# Substitutions in a minibinder against a Flaviflexus primase/polymerase

The target is a bifunctional DNA primase/polymerase from Flaviflexus, possibly a single domain of it, and the binder is a 64-residue miniprotein. All structures and binding changes here are computed predictions, not experimental observations.

Target sequence: MNSYDFAKDITTNDEDALTLWQIMTRAHHHEQTTEARLSTIEALKATAHWYAGHGHPVFPCVPGEKRPATAHGFKDATTDRAQIETWWTHIPAANIGLPTGHQFDVIDIDDIAAFDQVIAFVRDGHIPKPIGLATTPRGYHLYIPPTGLGNSTNVIPGVDYRGIGGYVLAAPSRLTNGRNYRWSWTQIGQQ

Starting design: SKYKQYVKVLELALYSGVDFNEDLAEMGIYVVKNADKKDKRFQELIKLMKENSELLPKELLKII

Modelled complex:
């Protein structure tokens, strides 16, 4: 099932599912000029359920920020639909956190020169085949199958590794400066 | 730049074996239309696209 088909399963009509997919995947400036879209708040809750419906635990983060809004941080992440509904009903603007290290790891790329090194590692088979790429406010998140490695900073200049003990913000999360997280491509929702 | 970022995203998608979605296809079309055809990295990207043509939509295949 692709992400459009899943969005259709959890929304009430095809228009809402298309709008949700567009928010998750589209460039910000194209979205600025049209009014045929879900509100940002509706998109956050629907997308949190979308991740959980594909087996990815989620937890809420403080609106506009990266820090967890839960008592035990990322350790409170769940796929329980009732809990997710409660969280986003109480904090509608919460960003979406995804723990790393179990179902995927993330290579956090902040430097364009380091991006070329990561591309070469994928080409040459030193990094497992990626399962997604997201644009972030400062660069990119490259999603890969989990390796068993822990969370680590600056593994290459301009690159952090998010593994066991880590988490990331996921699309369509947004920082207070208006910068956002969005998918370039993902295999989440295509199985 | 937008062009350079798109080239990198396209390279990753191709090396990852990802079927191009609408956004990747748009990036591919943008790169082909704006490239210096003598640029080495562009030529290698086109070679990589042709080697992975089953991942590409017809619209992109028509212009590479």
């Amino acid at each position: 099932m692709n992400s459009y088909d899943f969005a259709k399963d959890i929304t009430t009509n095809d228009e809402d599912a298309l709008t949700l997919w567009q928010i998750m995947t589209r460039a910000h400036h194209h979205e600025q000029t049209t009014e045929a879209r879900l509100s940002t708040i509706e998109a956050l809750k629907a997308t949190a359920h979308w991740y959980a419906g594909h087996g990815h635990p989620v937890f809420p983060c403080v609106p506009g920020e990266k820090r967890p809004a839960t008592a035990h941080g990322f350790k409170d992440a769940t796929t329980d639909r009732a809990q997710i509904e409660t969280w986003w009903t109480h904090i509608p603007a919460a960003n979406i956190g995804l723990p790393t290290g179990h179902q995927f790891d993330v290579i956090d790329i902040d430097d364009i020169a380091a991006f070329d090194q990561v591309i070469a590692f994928v080409r040459d088979g030193h990094i497992p085949k990626p399962i997604g790429l997201a644009t972030t406010p400062r660069g990119y998140h490259l999603y890969i199958p989990p390796t068993g490695l822990g969370n680590s900073t600056n593994v290459i200049p301009g690159v952090d590794y998010r593994g066991i003990g880590g988490y990331v913000l996921a699309a369509p999360s947004r920082l207070t400066n208006g910068r956002n997280y969005r998918w370039s491509w993902t295999q989440i929702g295509q199985q | 730049s937008k062009y350079k970022q798109y080239v990198k995203v396209l390279e990753l998608a191709l090396y990852s074996g990802v079927d191009f979605n609408e956004d990747l296809a748009e990036m591919g079309i943008y790169v082909v239309k704006n490239a210096d055809k003598k640029d080495k990295r562009f030529q290698e990207l086109i070679k990589l696209m042709k080697e992975n043509s089953e991942l590409l939509p017809k619209e992109l295949l028509k212009i590479i």

The binder's first helix lies across a largely hydrophobic surface. Its Lys8, Val9, Leu12 and Tyr15 cover a patch that includes target Phe115, Ile119, Val122, Leu133 and Leu142, while its Ala13, Ser16, Val18 and Leu24 surround target Trp185. Binder Lys8 and Arg41 form salt bridges with target Asp116, and binder Asn21 hydrogen-bonds to the backbone of target Ser184.

Each design carries substitutions in the binder and is compared with the parent sequence, the best one so far.

## 1. Positions 18 and 22

With serine in place of Val18 and alanine in place of Glu22, the variant is predicted to have reduced affinity. Loop residue 18 still meets target Trp185, but a small hydroxyl side chain probably covers the ring less well than valine. In helix 2, Glu22 has no steady contact and alanine only grazes target Trp21. Either substitution could contribute.

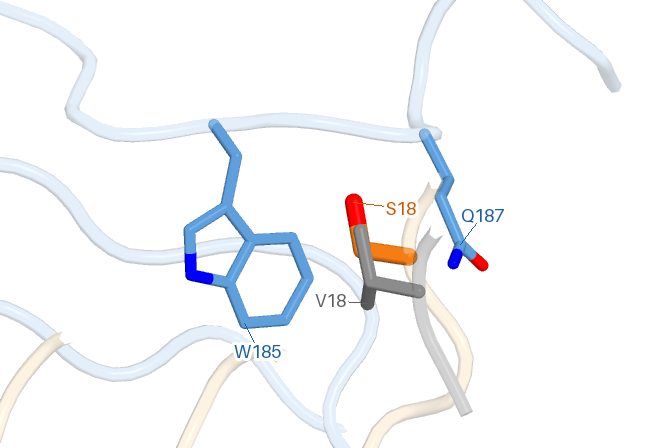
Serine in place of Val18 near target Trp185 and Gln187, with the old side chain gray, the new one orange and target residues blue. Throughout, dashed lines are the polar contacts of just the one model drawn; the text counts only contacts that most of the models share.

## 2. Positions 5 and 8

Glutamate in place of Gln5, with arginine in place of Lys8, looks like an improvement in the model. Glu5 rests against target Tyr140, which glutamine only brushes, while binder Val9 loses that contact. Arg8 keeps lysine's packing on target Ile112, Phe115 and Ile119 and its salt bridge to Asp116, perhaps with better geometry. The credit is shared, and both substitutions enter the parent sequence.

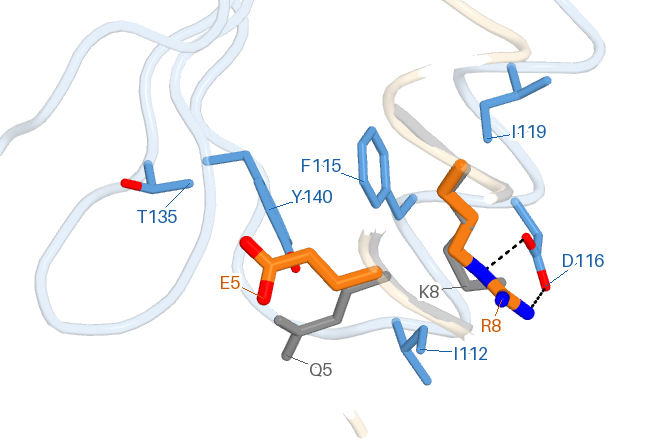
Glutamate in place of Gln5 and arginine in place of Lys8, with target Phe115, Asp116, Ile119 and Tyr140.

## 3. Position 12

As for tryptophan in place of Leu12, the binder is predicted to bind far worse. Leucine sits among target Phe115, Ile119, Val122 and Leu133, whereas the variant cannot be placed reliably. The rigid indole is probably too bulky for this pocket.

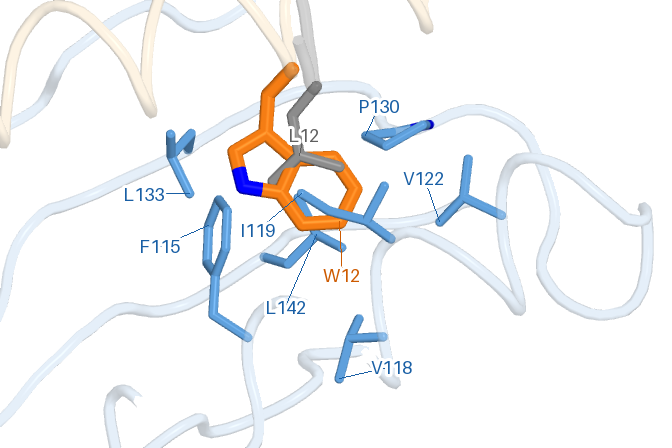
Tryptophan in place of Leu12, with target Phe115, Ile119, Val122 and Leu133.

## 4. Positions 8 and 12

By the model's reckoning, lysine in place of Arg8 with glutamate in place of Leu12 gives a much weaker binder. No trustworthy complex emerges. Lysine already fits position 8 in the starting design, so suspicion falls on glutamate, which would bury a charge in leucine's hydrophobic pocket.

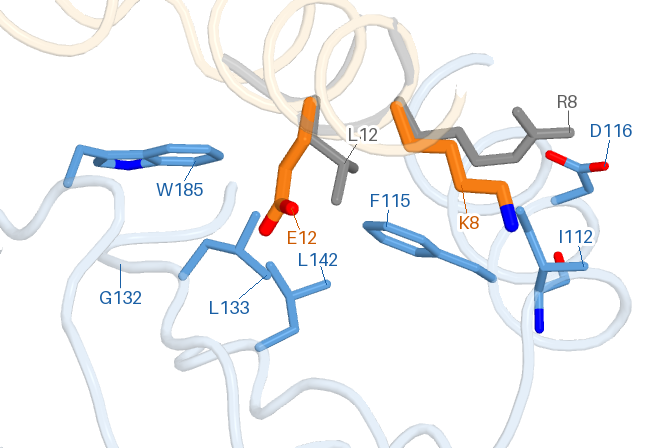
Lysine in place of Arg8 and glutamate in place of Leu12, overlaid on the parent pose near target Phe115, Asp116 and Leu133.

## 5. Position 8

With tyrosine in place of Arg8, the predicted affinity is lower. The ring still lies against target Ile112, Phe115 and Ile119 and touches Asp116, but a neutral side chain cannot keep the salt bridge. Packing alone apparently does not replace that charge pair.

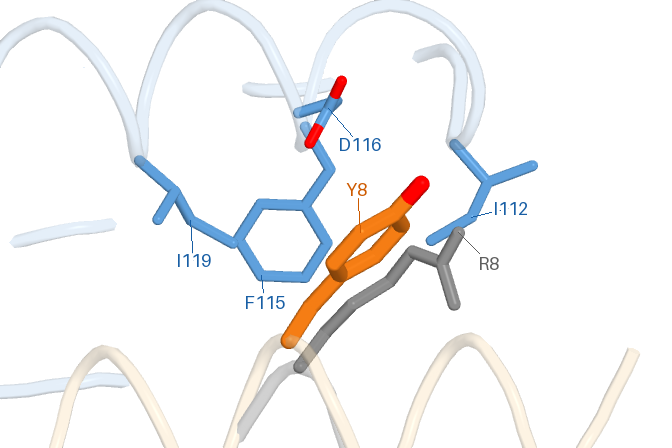
Tyrosine in place of Arg8, with target Ile112, Phe115, Asp116 and Ile119.

## 6. Positions 13 and 18

Isoleucine in place of Ala13, together with alanine in place of Val18, is computed to reduce affinity. Both positions touch target Trp185 before and after, so the contacts do not explain the loss. Isoleucine may crowd the ring, or alanine may cover too little of it.

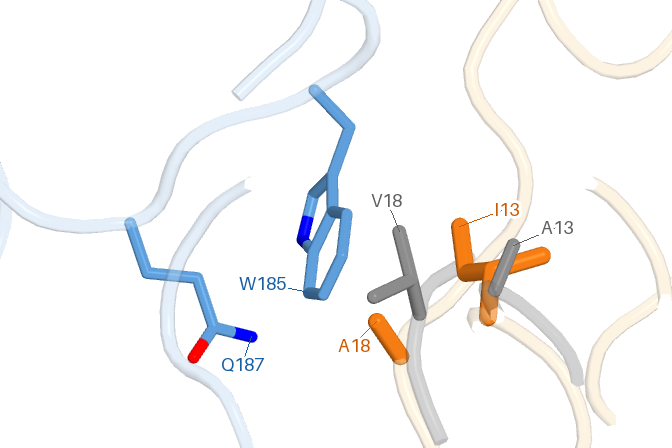
Isoleucine in place of Ala13 and alanine in place of Val18, with target Trp185 and Gln187.

## 7. Position 15

Lysine in place of Tyr15 looks like a large step backward in the prediction. Both side chains reach target Ile119 and Arg123, so the difference presumably lies in their chemistry. Tyrosine offers a broad face to isoleucine and arginine, while lysine is narrow and brings a positive charge near another.

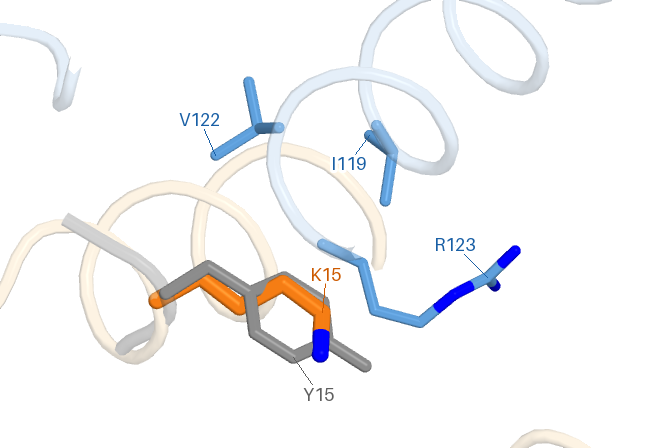
Lysine in place of Tyr15, with target Ile119, Val122 and Arg123.

## 8. Positions 8 and 16

With lysine in place of Arg8 and alanine in place of Ser16, the binder ends up binding worse in the model. Lys8 retains the packing and the salt bridge to target Asp116, and Ala16 still meets target Pro130 and Trp185. Binder Asp23 even gains a salt bridge with target Arg26. The contacts leave the decline unexplained, though a preference for arginine would agree with design 2.

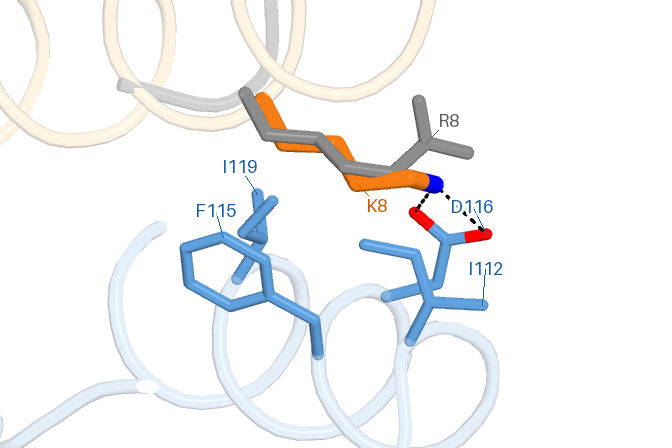
Lysine in place of Arg8, with target Ile112, Phe115, Asp116 and Ile119.

## 9. Position 12

The model rates phenylalanine in place of Leu12 a far weaker binder than the parent sequence. The ring keeps leucine's partners and adds target Val118 and Leu142, while binder Glu11 now touches target Ile119. Added contact need not mean a better fit: like tryptophan, a rigid ring probably strains this pocket.

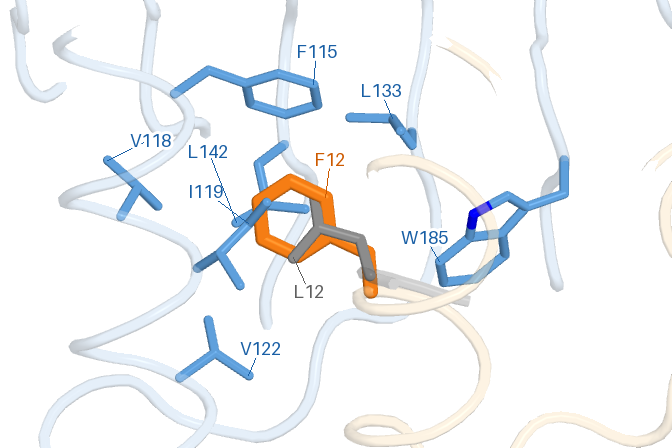
Phenylalanine in place of Leu12, with target Phe115, Val118, Ile119, Val122, Leu133 and Leu142.

## 10. Positions 8 and 16

After proline in place of Arg8 and methionine in place of Ser16, the expected affinity is much lower. The binder's position becomes uncertain. Proline cannot pair with target Asp116 and is likely to distort helix 1, while methionine may be too large beside target Pro130 and Trp185. Their effects cannot be separated.

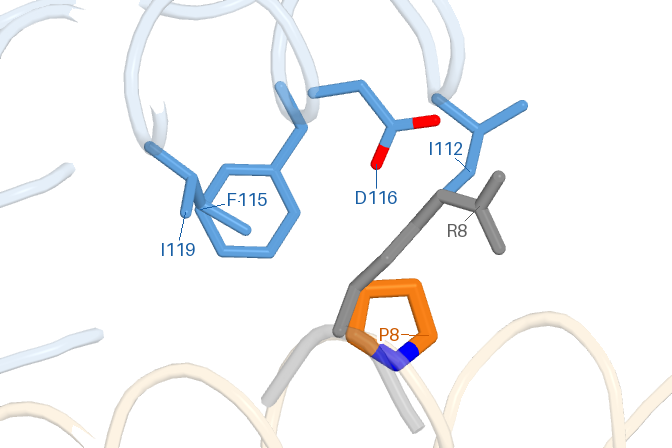
Proline in place of Arg8, with target Ile112, Phe115, Asp116 and Ile119.

## 11. Positions 12 and 18

Glutamate in place of Leu12, paired with aspartate in place of Val18, is predicted to reduce affinity sharply. The model finds no convincing arrangement. Both substitutions put carboxylates where hydrocarbon meets the target, in the pocket and against Trp185, and shedding their water would probably be costly.

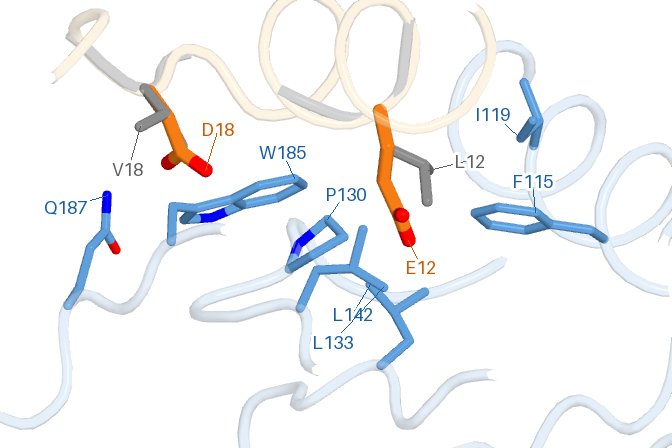
Glutamate in place of Leu12 and aspartate in place of Val18, overlaid on the parent pose near target Phe115, Leu133 and Trp185.

## 12. Positions 12 and 16

Asparagine in place of Leu12, with alanine in place of Ser16, looks like a major setback in the model. Again there is no dependable placement. Ala16 still allows a complex in design 8, which points toward asparagine: although near leucine in size, its polar amide is ill suited to a hydrophobic pocket.

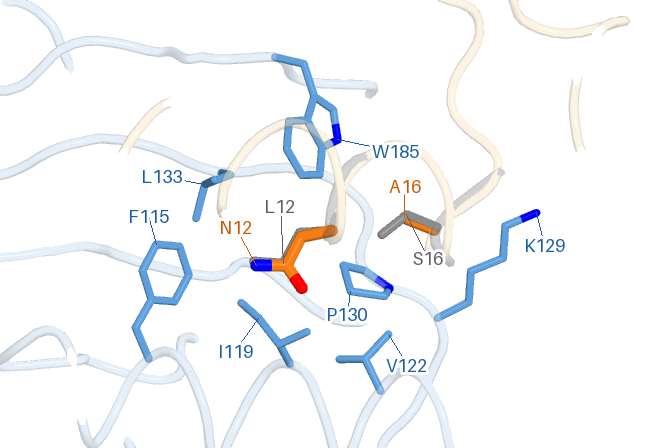
Asparagine in place of Leu12 and alanine in place of Ser16, overlaid on the parent pose near target Phe115, Pro130, Leu133 and Trp185.

## 13. Position 23

As for leucine in place of Asp23, the binder is predicted to bind better. On helix 2, aspartate just skims target Thr25, while leucine lightly touches Thr25, Arg26, Trp183 and Ser184. These contacts are too faint to explain much, but leucine may help by removing a charge from the rim or steadying the helix. Leu23 joins the parent sequence.

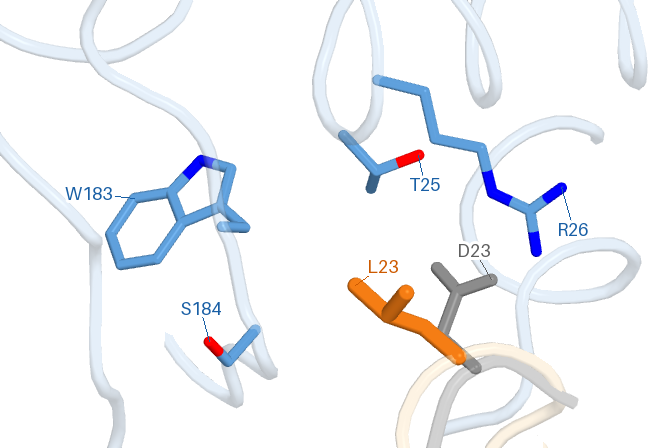
Leucine in place of Asp23, with target Thr25, Arg26, Trp183 and Ser184.

## 14. Positions 24 and 26

By the model's estimate, phenylalanine in place of Leu24 with arginine in place of Glu26 makes a far weaker binder. Binder Glu26 forms a salt bridge with target Arg26, whereas its replacement has the same charge as that partner and no steady contact. Phe24 keeps target Trp185 and adds Ser184, but binder Ala13 loses Trp185. Both charge reversal and crowding are plausible causes.

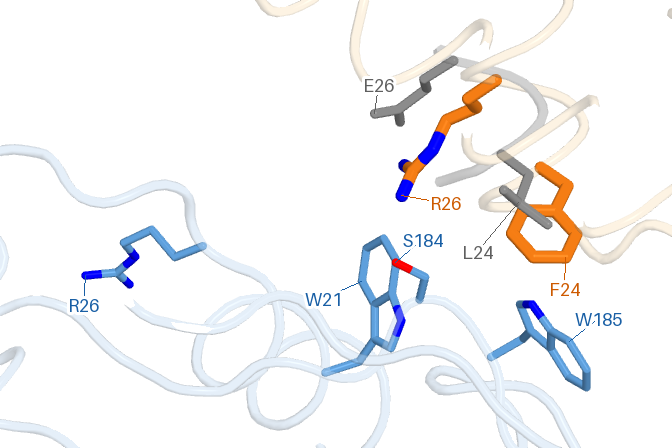
Phenylalanine in place of Leu24 and arginine in place of Glu26, with target Trp21, Arg26, Ser184 and Trp185.

## 15. Positions 5 and 9

With lysine in place of Glu5 and arginine in place of Val9, the computed affinity is far lower. In the parent, Glu5 hydrogen-bonds to target Tyr140 and Val9 lies against target Phe115 and Leu133. The variant has no well-defined binding mode. Loss of the hydrogen bond, arginine's bulk or the cluster of positive charges around binder Arg8 could be responsible.

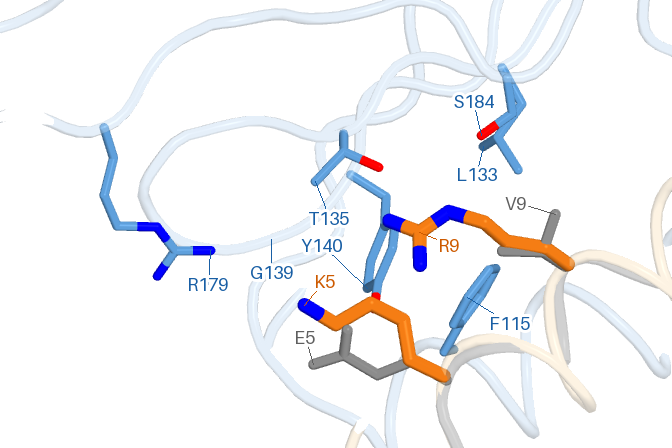
Lysine in place of Glu5 and arginine in place of Val9, overlaid on the parent pose near target Phe115, Leu133 and Tyr140.

## 16. Positions 9 and 12

Isoleucine in place of Val9, with methionine in place of Leu12, is predicted to enhance affinity. Ile9 keeps target Phe115 and Leu133. Met12 retains all of leucine's partners, now including target Leu142 and Trp185, and adds Val118. Phenylalanine also reaches Val118, but flexible methionine may do so without strain. Neither substitution is tested alone, and both pass into the parent sequence.

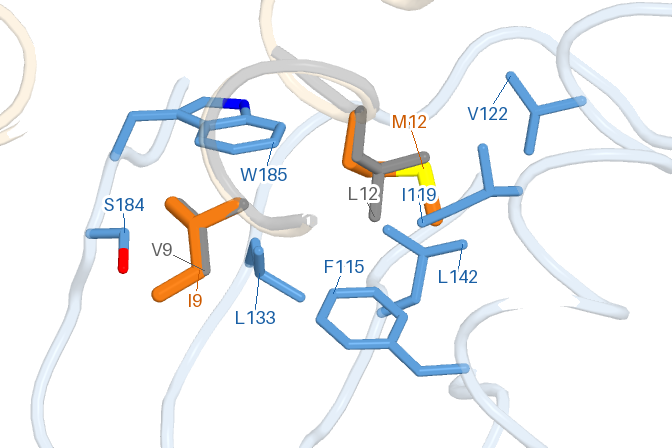
Isoleucine in place of Val9 and methionine in place of Leu12, with target Phe115, Ile119, Val122, Leu133, Leu142 and Trp185.

## 17. Position 9

Lysine in place of Ile9 looks like a wash in the model. It gives up target Phe115, keeps Leu133, and gains packing on Tyr140 and a hydrogen bond to Thr135. The new interactions seem to offset the loss, so positive charge here is not enough to explain design 15. The parent keeps Ile9.

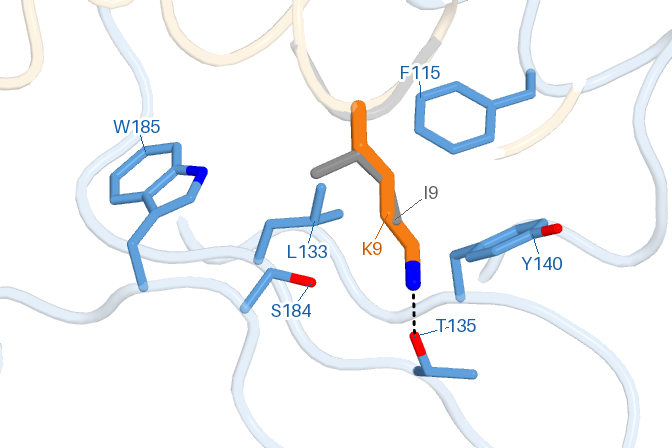
Lysine in place of Ile9, with target Phe115, Leu133, Thr135 and Tyr140.

## 18. Position 8

With phenylalanine in place of Arg8, the binder is expected to bind far worse. The salt bridge to target Asp116 disappears, and the ring leaves Ile112 for Ile109, Val118 and Leu133. Binder Glu5, Ile9 and Glu11 pick up contacts, but Ile9 and Met12 lose target Phe115, and Met12 also loses Val118. The ring appears to turn inward and displace its neighbors.

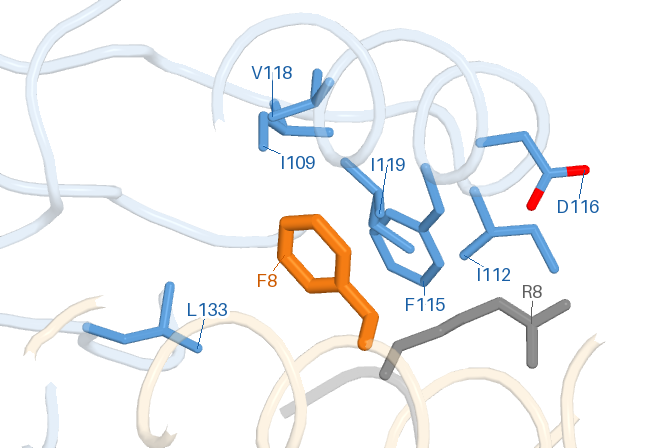
Phenylalanine in place of Arg8, with target Ile109, Phe115, Asp116, Val118 and Leu133.

## The final design and what the target wants

Design 16 is the best overall, carrying Glu5, Arg8, Ile9, Met12 and Leu23. It is predicted to bind far better than the starting design, with a confidently modelled interface.

Final sequence: SKYKEYVRILEMALYSGVDFNELLAEMGIYVVKNADKKDKRFQELIKLMKENSELLPKELLKII

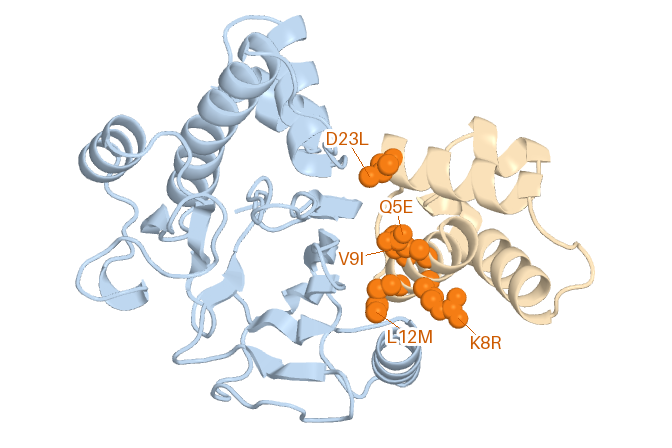
The final complex, with the target pale blue, the binder pale orange and side chains that differ from the start as orange spheres.

The predictions favor an interface carried by binder positions 8, 12 and 15. Position 12 suits a nonpolar, nonaromatic side chain, methionine or leucine, in the pocket around target Phe115, Ile119 and Leu133. Position 8 suits a long, positive side chain, probably best arginine, that packs along this patch and pairs with target Asp116. Position 15 favors tyrosine over lysine against target Ile119 and Arg123.

Around this core, the model favors leucine at 23 and accepts isoleucine or lysine at 9. On evidence from paired substitutions only, it also favors Glu5 beside target Tyr140, Glu26 opposite target Arg26, and keeping Ala13, Ser16, Val18 and Leu24 near target Trp185. The predictions argue against aromatic rings at 8 or 12, proline at 8, polar groups at 12 or 18, and giving up salt bridges for extra packing.